Engineer: The target is the DUF7344 domain-containing protein from the archaeon Haloarcula sp. Atlit-7R, possibly one domain of it. The binder is a nanobody, a single antibody domain whose three CDR loops do most of the contacting. Both chains are numbered straight along the sequences shown.
Target sequence: MTNRSAFPELSDTEYHSLLSSKRRRATLVALADQEHPVDLTDLAVAVGAHETNTPASEVAVDDLVVLSLHHHHLPKMNDLGVLDYDPKTKRVR
Starting nanobody: QVQLQESGGGLVQAGGSLRLSCAASGSVSSRYFMTWYRQAPGKQREWVATMLTSDLKEYASSVEGRFTLSRDNAKNTVYLQMNSLKPEDTAVYYCNLFQRRDFYWGQGTQVTVSS

Folding the sequences together gives this model.
Amino acid sequence: MTNRSAFPELSDTEYHSLLSSKRRRATLVALADQEHPVDLTDLAVAVGAHETNTPASEVAVDDLVVLSLHHHHLPKMNDLGVLDYDPKTKRVR
Amino acid sequence: QVQLQESGGGLVQAGGSLRLSCAASGSVSSRYFMTWYRQAPGKQREWVATMLTSDLKEYASSVEGRFTLSRDNAKNTVYLQMNSLKPEDTAVYYCNLFQRRDFYWGQGTQVTVSS
């Protein structure tokens, strides 16, 4: 089993790229307060709640948030090694 | 493995100030993200503030302008300066650290603001 401490740390460029998106920053914060693995839909609600300073119970699923997470942000974060995203099951580990 | 220890909580009158500390020990990365949460009895845990970098900090609207994050990299410690405290700030404050795909939680420190 690969030891997580053996993954290379992000380069300066990768680090700034990760954090350049408000949505990716919101995703990192939202993931801290979720039970893992997290379904894409639940994550999208949590991300939307964080971005709007609204309790998650009051936030409806926003299709634009879901689409951007599924097609852009989660694949990028997975490639950077900061999370595991399976696009077939739509779960973040 | 990382351990987190919150400190600096206590009893303070409304309008007062406290400084919370979250000290990380163990295998701490040079690149970690630190978040403060709080939870009052019978309520959901609430996001308070996140330090993403020394220059990139985010605050909940309920605390913006009153709470300030700072960091001491030599001590792997993040501080939450809490000014103009209100009774509604009463809660157990928890720090969370994210590094290398992992989240770590502290045990919490009680903040009580009396009117």
What does the binding site look like?

Analyst: It is a greasy patch with a charged rim. The target's helices supply Leu19, Leu28, Val29, Leu31 and Ala32, with Tyr15 alongside. Around them sit acidic residues, Glu9, Asp12, Asp33 and Asp84, and one basic residue, Arg25. The loops at Phe7 to Ser11 and Gly81 to Leu83 complete the site.

Engineer: How does the starting nanobody sit on it?

Analyst: In CDR1, binder Arg31 pairs with target Asp12, and Phe33 lies on Tyr15, Leu19 and Leu28. In CDR2, Leu52 covers Leu19 and Arg25, while Glu58 forms a salt bridge with Arg25. In CDR3, Phe98 and Phe103 cover greasy helix residues, and Arg101 pairs with Asp84. The framework adds Arg45, paired with Asp33, and Trp47, against Val29 and His50. All of this is computed: the structures are models, and every effect on binding is a calculated estimate of the interface, not a laboratory result.

Engineer: The first step is Phe33→Leu + Asn96→Gly, with the starting design as the current lead. Phe33 lies on target Tyr15, Leu19 and Leu28; Asn96, in CDR3, just grazes Ala32. Can this variant out-bind the lead?

Analyst: No, it is predicted to fall short, so the lead stays. Neither new residue keeps a steady contact with the target, although binder Trp105 now rests on Ala32. Leucine is smaller than phenylalanine and not aromatic, which probably leaves the greasy patch less well covered. The two changes come together, so the loss can't be assigned to either.

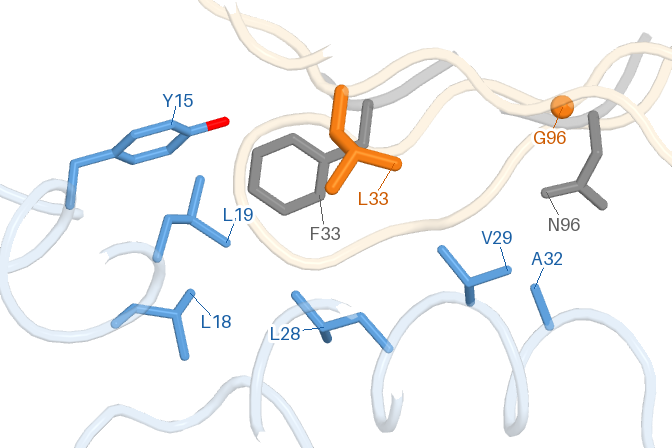
Close-up of Phe33→Leu + Asn96→Gly near target Tyr15, Leu19, Leu28 and Ala32, with the old side chains gray, the new ones orange and the target's residues blue. Throughout, dashed lines are the polar contacts of just the one model drawn; the text follows the consensus of the predictions, so the two can differ.

Engineer: The next step changes the starting design at Arg31→His. In CDR1, Arg31 forms a salt bridge with target Asp12, hydrogen-bonds to the backbone of Leu10 and lies against Tyr15. Tighter, looser or the same?

Analyst: Tighter, by prediction, and this becomes the current lead. His31 still hydrogen-bonds to Asp12 and touches Tyr15, but the salt bridge and the Leu10 bond are gone. Nearby, the backbone of binder Tyr32 now bonds to Tyr15, and Arg100 reaches Glu9. A smaller polar side chain may be enough for Asp12 while letting its neighbours settle closer.

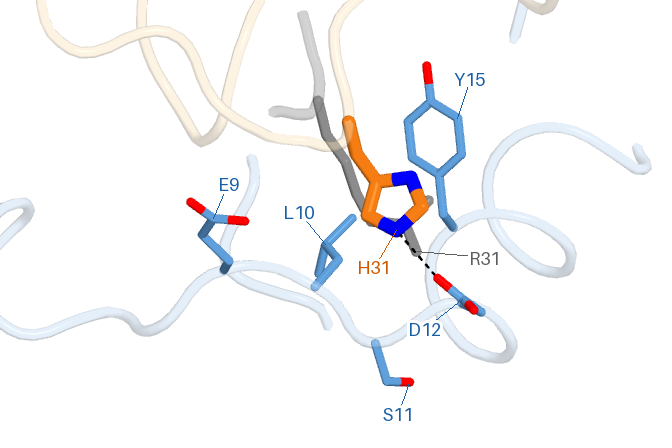
Close-up of Arg31→His beside target Leu10, Asp12 and Tyr15.

Engineer: Now Leu52→Asn + Arg101→Thr on that lead. Leu52, in CDR2, covers target Leu19 and Arg25, and its backbone bonds to Tyr15. Arg101, in CDR3, touches Phe7 and Val82 and pairs with Asp84. Does the binder become less sticky toward the target?

Analyst: Yes, far less sticky, as predicted, and the lead is unchanged. The model finds no reliable placement for this variant, so there are no new contacts to interpret. The pair swaps a greasy residue for a polar one and removes a positive charge facing Asp84. Either could plausibly hurt, but this step can't separate them.

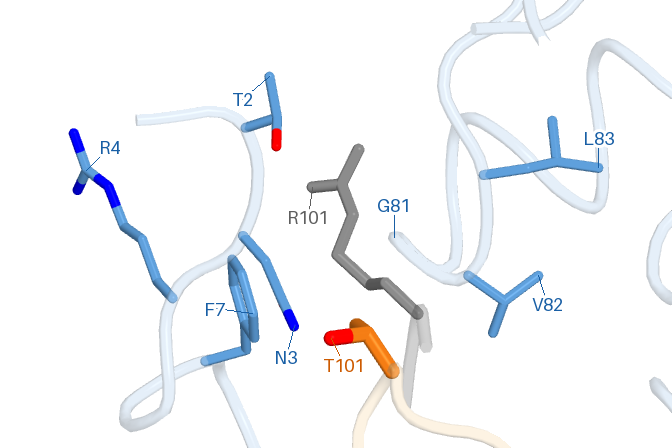
Close-up of Arg101→Thr near target Phe7, Gly81 and Val82.

Engineer: The next step tests position 101 alone, with Arg101→Ile. The arginine has the same contacts as before: Phe7, Val82 and the salt bridge with Asp84. Claim: this variant is a better binder than the current lead. Agree or disagree?

Analyst: Disagree; it is predicted to bind worse, and the lead stays. Ile101 touches target Arg4 and Val82 and gains a backbone-to-backbone hydrogen bond with Val82. What it cannot do is pair with Asp84, because isoleucine carries no charge. That missing salt bridge is the likeliest reason for the drop.

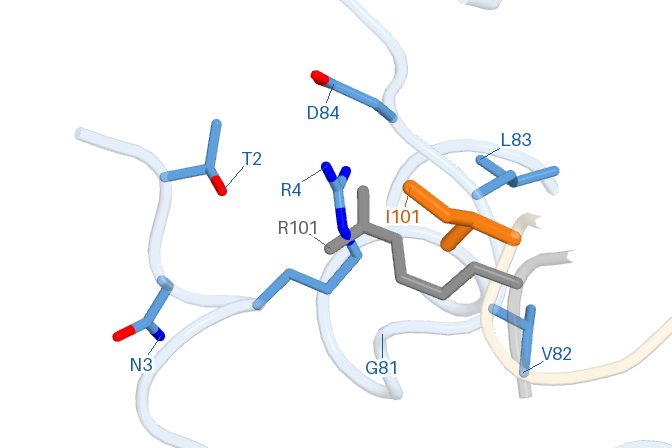
Close-up of Arg101→Ile near target Arg4, Val82 and Asp84.

Engineer: Phe98→Leu comes next. Phe98 is in CDR3 and lies against target Leu28 and Val82. Does the variant bind less or more avidly than the current lead?

Analyst: Less avidly, according to the prediction, so the lead holds. Leu98 only brushes Leu28 and no longer reaches Val82. The Tyr32 backbone bond to Tyr15 also disappears, despite new contacts from binder Thr53, Glu58 and Arg101. The smaller side chain probably fills this greasy spot less completely than the aromatic ring.

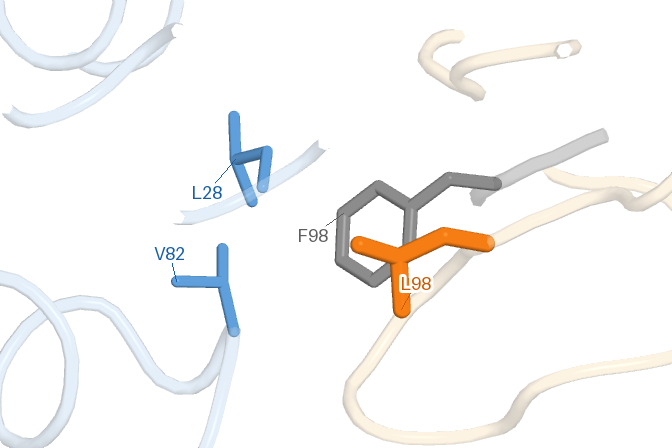
Close-up of Phe98→Leu beside target Leu28 and Val82.

Engineer: Next is Ser29→Ala + Thr35→Trp, both in CDR1. Ser29 hydrogen-bonds to target Glu9, and Thr35 lightly touches Val29. Would you call the result a stronger or weaker binder?

Analyst: Weaker, in the model's estimate, and the lead is kept. Trp35 does lie on Val29 and Ala32, but Ala29 has lost the bond to Glu9. Elsewhere the Arg101 salt bridge with Asp84, the Leu52 backbone bond to Tyr15 and the Thr50 contact with Val29 all vanish. Tryptophan's bulk may displace its neighbours, though the two changes are not tested separately.

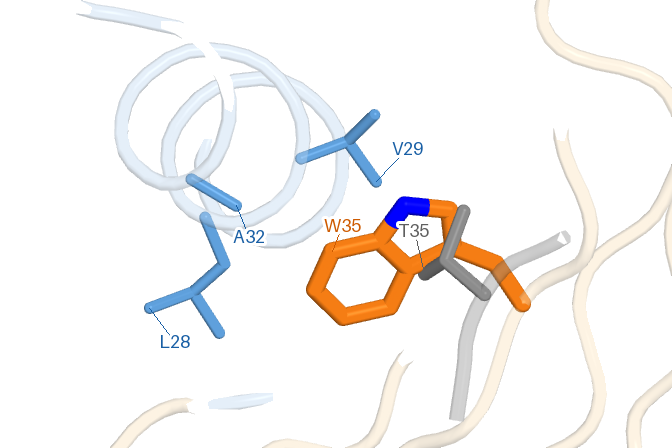
Close-up of Thr35→Trp near target Leu28, Val29 and Ala32.

Engineer: Back to position 98, now with Phe98→Tyr. In the current lead, Phe98 still lies on target Leu28 and Val82. Can the tyrosine variant out-bind it?

Analyst: No, the prediction has it falling short, and the lead remains. Tyr98 stays on Leu28, and its side chain hydrogen-bonds to the backbone of Val82. The Tyr32 backbone bond to Tyr15 is lost again. Tyrosine keeps the ring but adds a polar hydroxyl, which may suit a greasy spot less well.

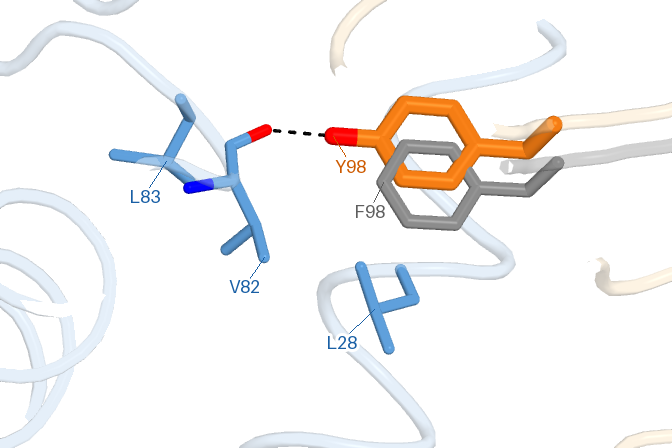
Close-up of Phe98→Tyr beside target Leu28 and Val82.

Engineer: The next step is Ser29→Glu + Phe33→Tyr, again in CDR1. Ser29 bonds to target Glu9, and Phe33 lies on Leu28. Your verdict: tighter, looser or the same?

Analyst: Much looser, by prediction, so the lead stays in place. No trustworthy placement emerges, so the new contacts can't be read. A glutamate at position 29 would put negative charge near target Glu9, and like charges repel; that is a plausible cause. Phe33→Tyr could contribute too, and nothing here isolates it.

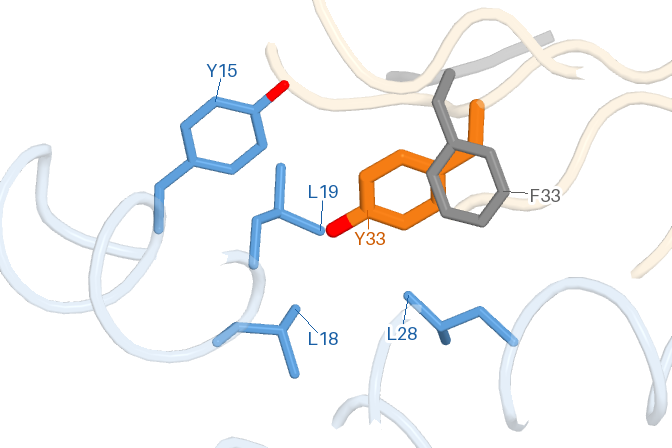
Close-up of Phe33→Tyr near target Tyr15, Leu19 and Leu28.

Engineer: Thr50→Val + Phe103→Asn follows. Thr50, in CDR2, touches target Val29; Phe103, in CDR3, lies on Leu31 and Ala32. Does this make the binder less sticky toward the target?

Analyst: Yes, it is predicted to be less sticky, and the lead is unchanged. Val50 keeps the contact with Val29, while Asn103 merely grazes Ala32. Binder Glu58 gains a hydrogen bond to His50. A small polar asparagine is a poor match for Leu31 and Ala32, which makes position 103 the likelier culprit, but the pair is not separated.

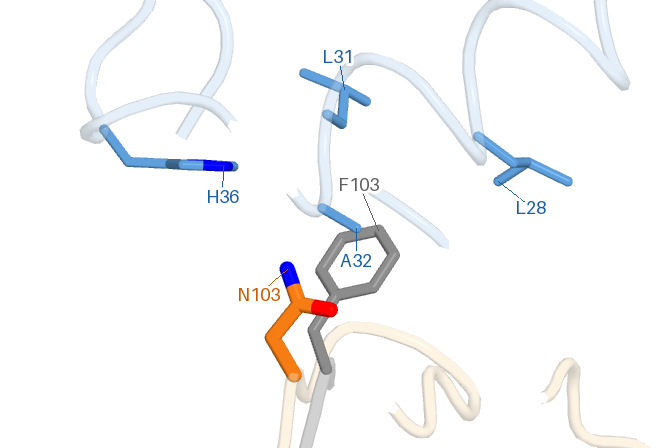
Close-up of Phe103→Asn near target Leu31 and Ala32.

Engineer: Position 31 returns with His31→Trp. His31 hydrogen-bonds to target Asp12 and lies against Asp12 and Tyr15. Claim: this variant is a better binder than the current lead. Agree or disagree?

Analyst: Disagree; the model expects worse binding, and the lead stays. Trp31 moves onto Leu10 and Val82, leaving Asp12 and Tyr15. The Tyr32 backbone bond to Tyr15 and the Arg100 contact with Glu9 go too, while Thr53 and Arg101 gain contacts. The large, mostly greasy ring is probably a poor replacement for a compact polar group beside an acid.

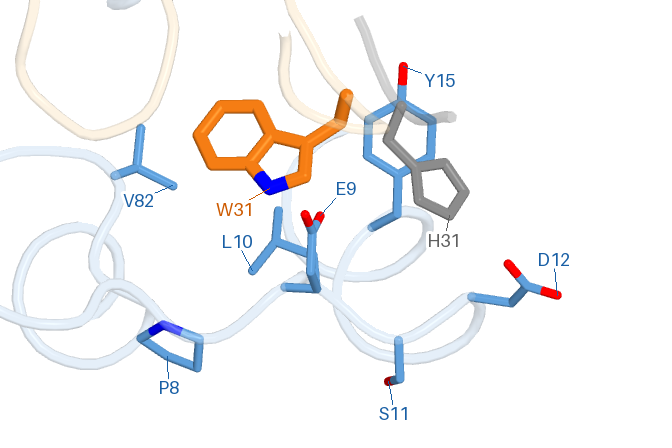
Close-up of His31→Trp near target Leu10, Asp12, Tyr15 and Val82.

Engineer: Now His31→Tyr at the same place, where the histidine still bonds to target Asp12 and touches Tyr15. Does this variant bind less or more avidly than the current lead?

Analyst: Less avidly, as computed, so the lead is kept. Oddly, Tyr31 keeps every listed contact: the hydrogen bond to Asp12 and the packing against Asp12 and Tyr15. Arg101 even gains a bond to the backbone of Gly81. The contacts don't explain this result.

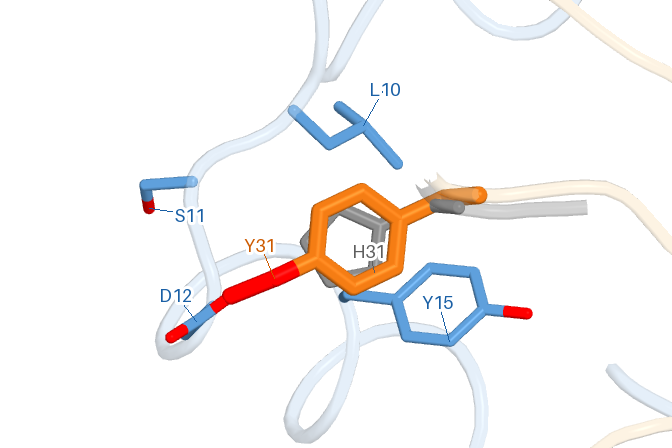
Close-up of His31→Tyr beside target Asp12 and Tyr15.

Engineer: Arg100→His is next. Arg100, in CDR3, touches target Glu9 and forms a salt bridge with it. Is the result a stronger or weaker binder?

Analyst: Neither; it is predicted to be comparable, and the lead is not replaced. His100 only skims Pro8, Glu9, Gly81 and Val82, while binder His31 gains a bond to the backbone of Leu10. Losing the salt bridge costs little overall, perhaps because that contact contributes little in the first place.

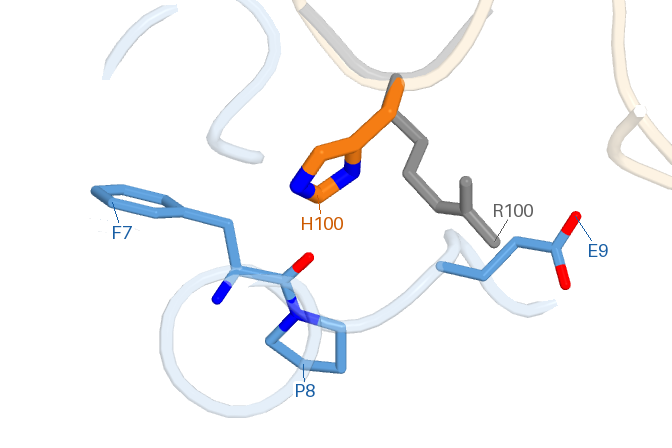
Close-up of Arg100→His near target Phe7, Pro8 and Glu9.

Engineer: Then Leu52→Phe, in CDR2. Leu52 covers target Leu19 and Arg25, with its backbone bonded to Tyr15. Can the variant out-bind the current lead?

Analyst: Yes, and by a large margin in the prediction, so it becomes the current lead. Phe52 keeps all of those contacts and adds Val29. The larger aromatic side chain probably covers more of the greasy surface than leucine can.

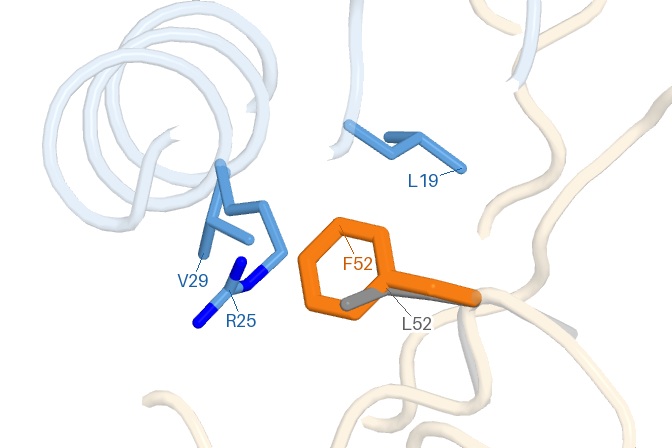
Close-up of Leu52→Phe near target Leu19, Arg25 and Val29.

Engineer: On that lead, the next step is Ser29→Leu + Ser54→Glu. Ser29 bonds to target Glu9; Ser54, in CDR2, has no steady contact. Tighter, looser or the same?

Analyst: Tighter, the model predicts, and this variant takes over as the current lead. Leu29 lies against Glu9 without the hydrogen bond, and Glu54 still touches nothing steadily. Arg101 gains Leu83 and Trp105 gains Ala32, while Arg100 loses its salt bridge with Glu9. The contacts don't clearly explain the gain, and it can't be credited to either change alone.

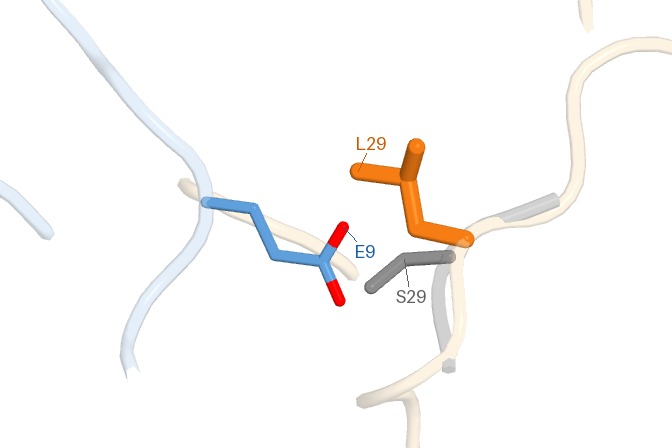
Close-up of Ser29→Leu beside target Glu9.

Engineer: Next, Thr50→Ile + Glu58→Asp, both in CDR2. Thr50 just touches target Val29, and Glu58 forms a salt bridge with Arg25. Does the binder become less sticky?

Analyst: Yes, far less sticky by prediction, and the lead stands. Ile50 sits more firmly on Val29, but Asp58 loses Arg25 and only grazes His50. Phe52 also loses Val29. Aspartate has the same charge as glutamate on a shorter side chain, so it probably fails to reach Arg25. Since the changes come together, that remains a suspicion.

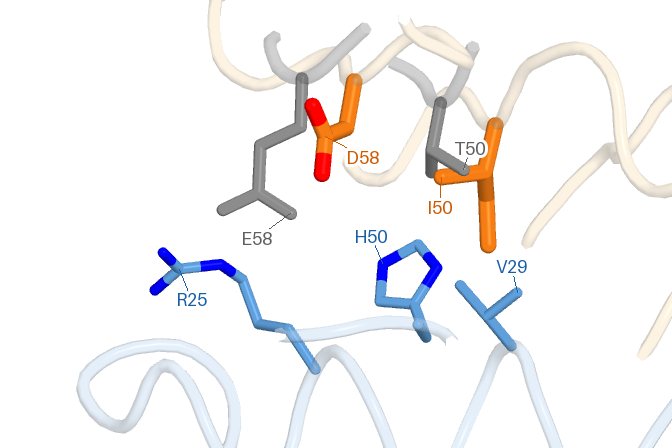
Close-up of Thr50→Ile + Glu58→Asp near target Arg25, Val29 and His50.

Engineer: His31→Asn is next. The histidine's side chain bonds to target Asp12, its backbone bonds to Glu9, and it lies against Asp12 and Tyr15. Claim: this variant is a better binder than the current lead. Agree or disagree?

Analyst: Disagree; the two are predicted to be about equal, so the lead is retained. Asn31 still bonds to Asp12 and touches Tyr15, and its side chain adds a bond to the backbone of Leu10. In exchange, the bonds from binder Ser30 to Glu9 and the Phe52 contact with Val29 are lost. Another small polar side chain seems able to satisfy Asp12.

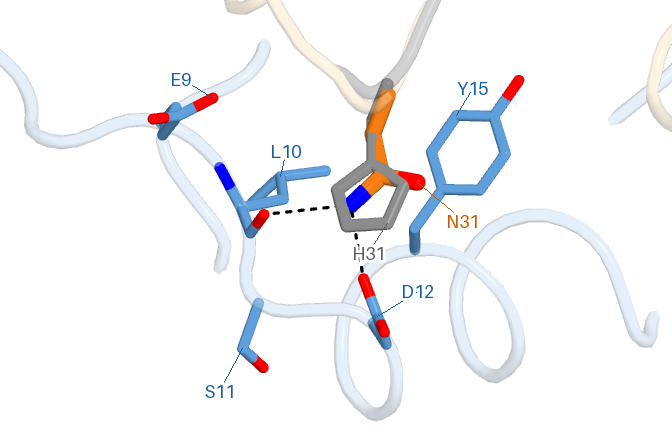
Close-up of His31→Asn near target Glu9, Leu10, Asp12 and Tyr15.

Engineer: Now Leu29→Tyr, where the leucine lies against target Glu9. Does the variant bind less or more avidly than the current lead?

Analyst: Equally avidly, in the prediction, and the lead is not replaced. Tyr29 keeps the Glu9 contact and bonds to the backbone of Phe7. Arg100 gains contacts while Arg101 lets go of Leu83. Both side chains can lean on Glu9, which may be why they come out level.

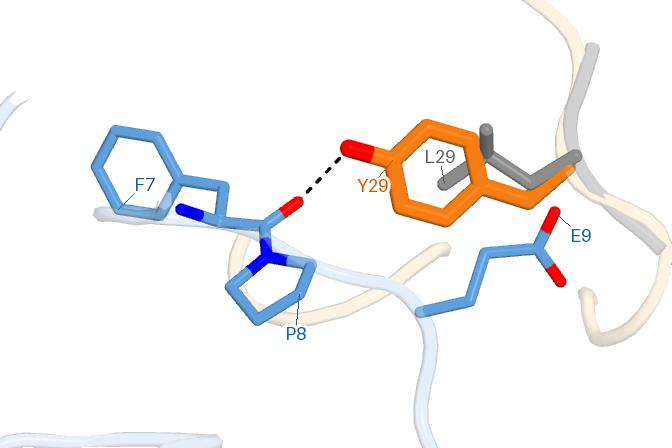
Close-up of Leu29→Tyr near target Phe7 and Glu9.

Engineer: And Arg100→Gly? In the current lead, Arg100 touches target Phe7 and Pro8 and bonds to the backbone of Phe7. Is the result stronger or weaker?

Analyst: Neither; it is expected to be comparable, so the lead stays. Gly100 has no side chain and only grazes Gly81 and Val82. Arg101 also loses its Gly81 bond and its Leu83 contact, yet keeps its salt bridge with Asp84. The arginine at 100 probably adds little.

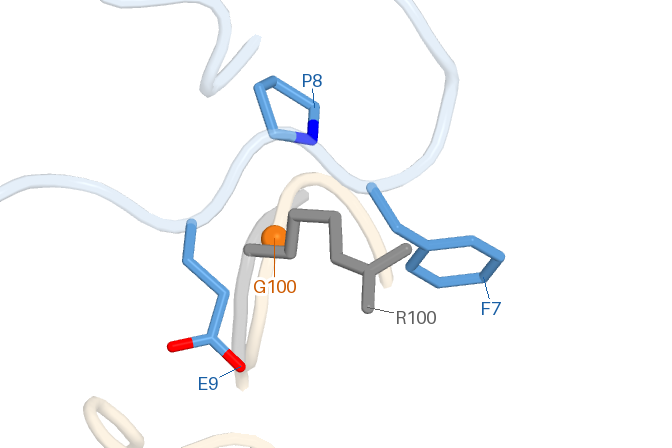
Close-up of Arg100→Gly near target Phe7 and Pro8.

Engineer: That is the last step. Which design leads overall?

Analyst: The one carrying Ser29→Leu, Arg31→His, Leu52→Phe and Ser54→Glu. It is predicted to bind far more strongly than the starting design, with a confidently modelled interface. Whether it binds in reality is unknown.
Final nanobody: QVQLQESGGGLVQAGGSLRLSCAASGSVLSHYFMTWYRQAPGKQREWVATMFTEDLKEYASSVEGRFTLSRDNAKNTVYLQMNSLKPEDTAVYYCNLFQRRDFYWGQGTQVTVSS

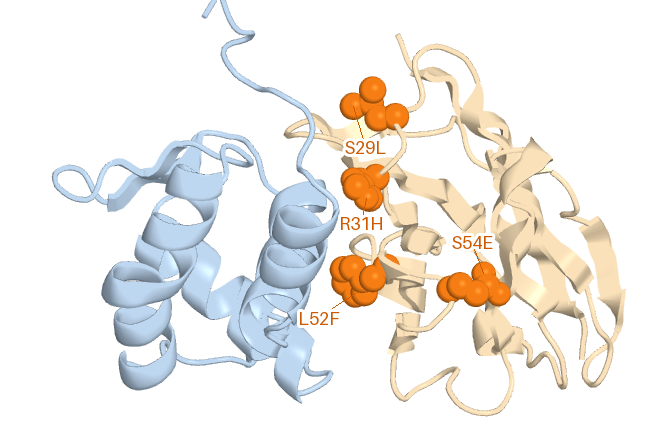
The whole final complex, with the target pale blue, the binder pale orange and the side chains that differ from the start shown as orange spheres.

Engineer: So what does this target want from a binder?

Analyst: The predictions favor large aromatic side chains over the greasy patch. Phenylalanine at 52 is the clearest case, far ahead of leucine. At 98, phenylalanine beats both leucine and tyrosine. Phenylalanine also looks right at 33 and 103, though every alternative there arrived with a second change.

Engineer: And around the charged rim?

Analyst: Keep arginine at 101, facing Asp84: isoleucine alone is predicted to weaken binding. Keep glutamate at 58 for Arg25, with the caution that aspartate was only seen alongside Thr50→Ile. At 31, facing Asp12, a compact polar residue is favored: histidine and asparagine come out level, while arginine, tryptophan and tyrosine trail histidine. The salt bridges are not all equally valuable, since position 100 tolerates histidine or even glycine.

Engineer: What should be avoided?

Analyst: Avoid shrinking the aromatic residues on the greasy patch or making them polar, and avoid removing the charge at 101. Be wary of tryptophan at 35 and of negative charge at 29 near Glu9, though both were tested only in pairs. Leucine and tyrosine are equally acceptable at 29, and the benefit of Ser54→Glu remains unproven on its own.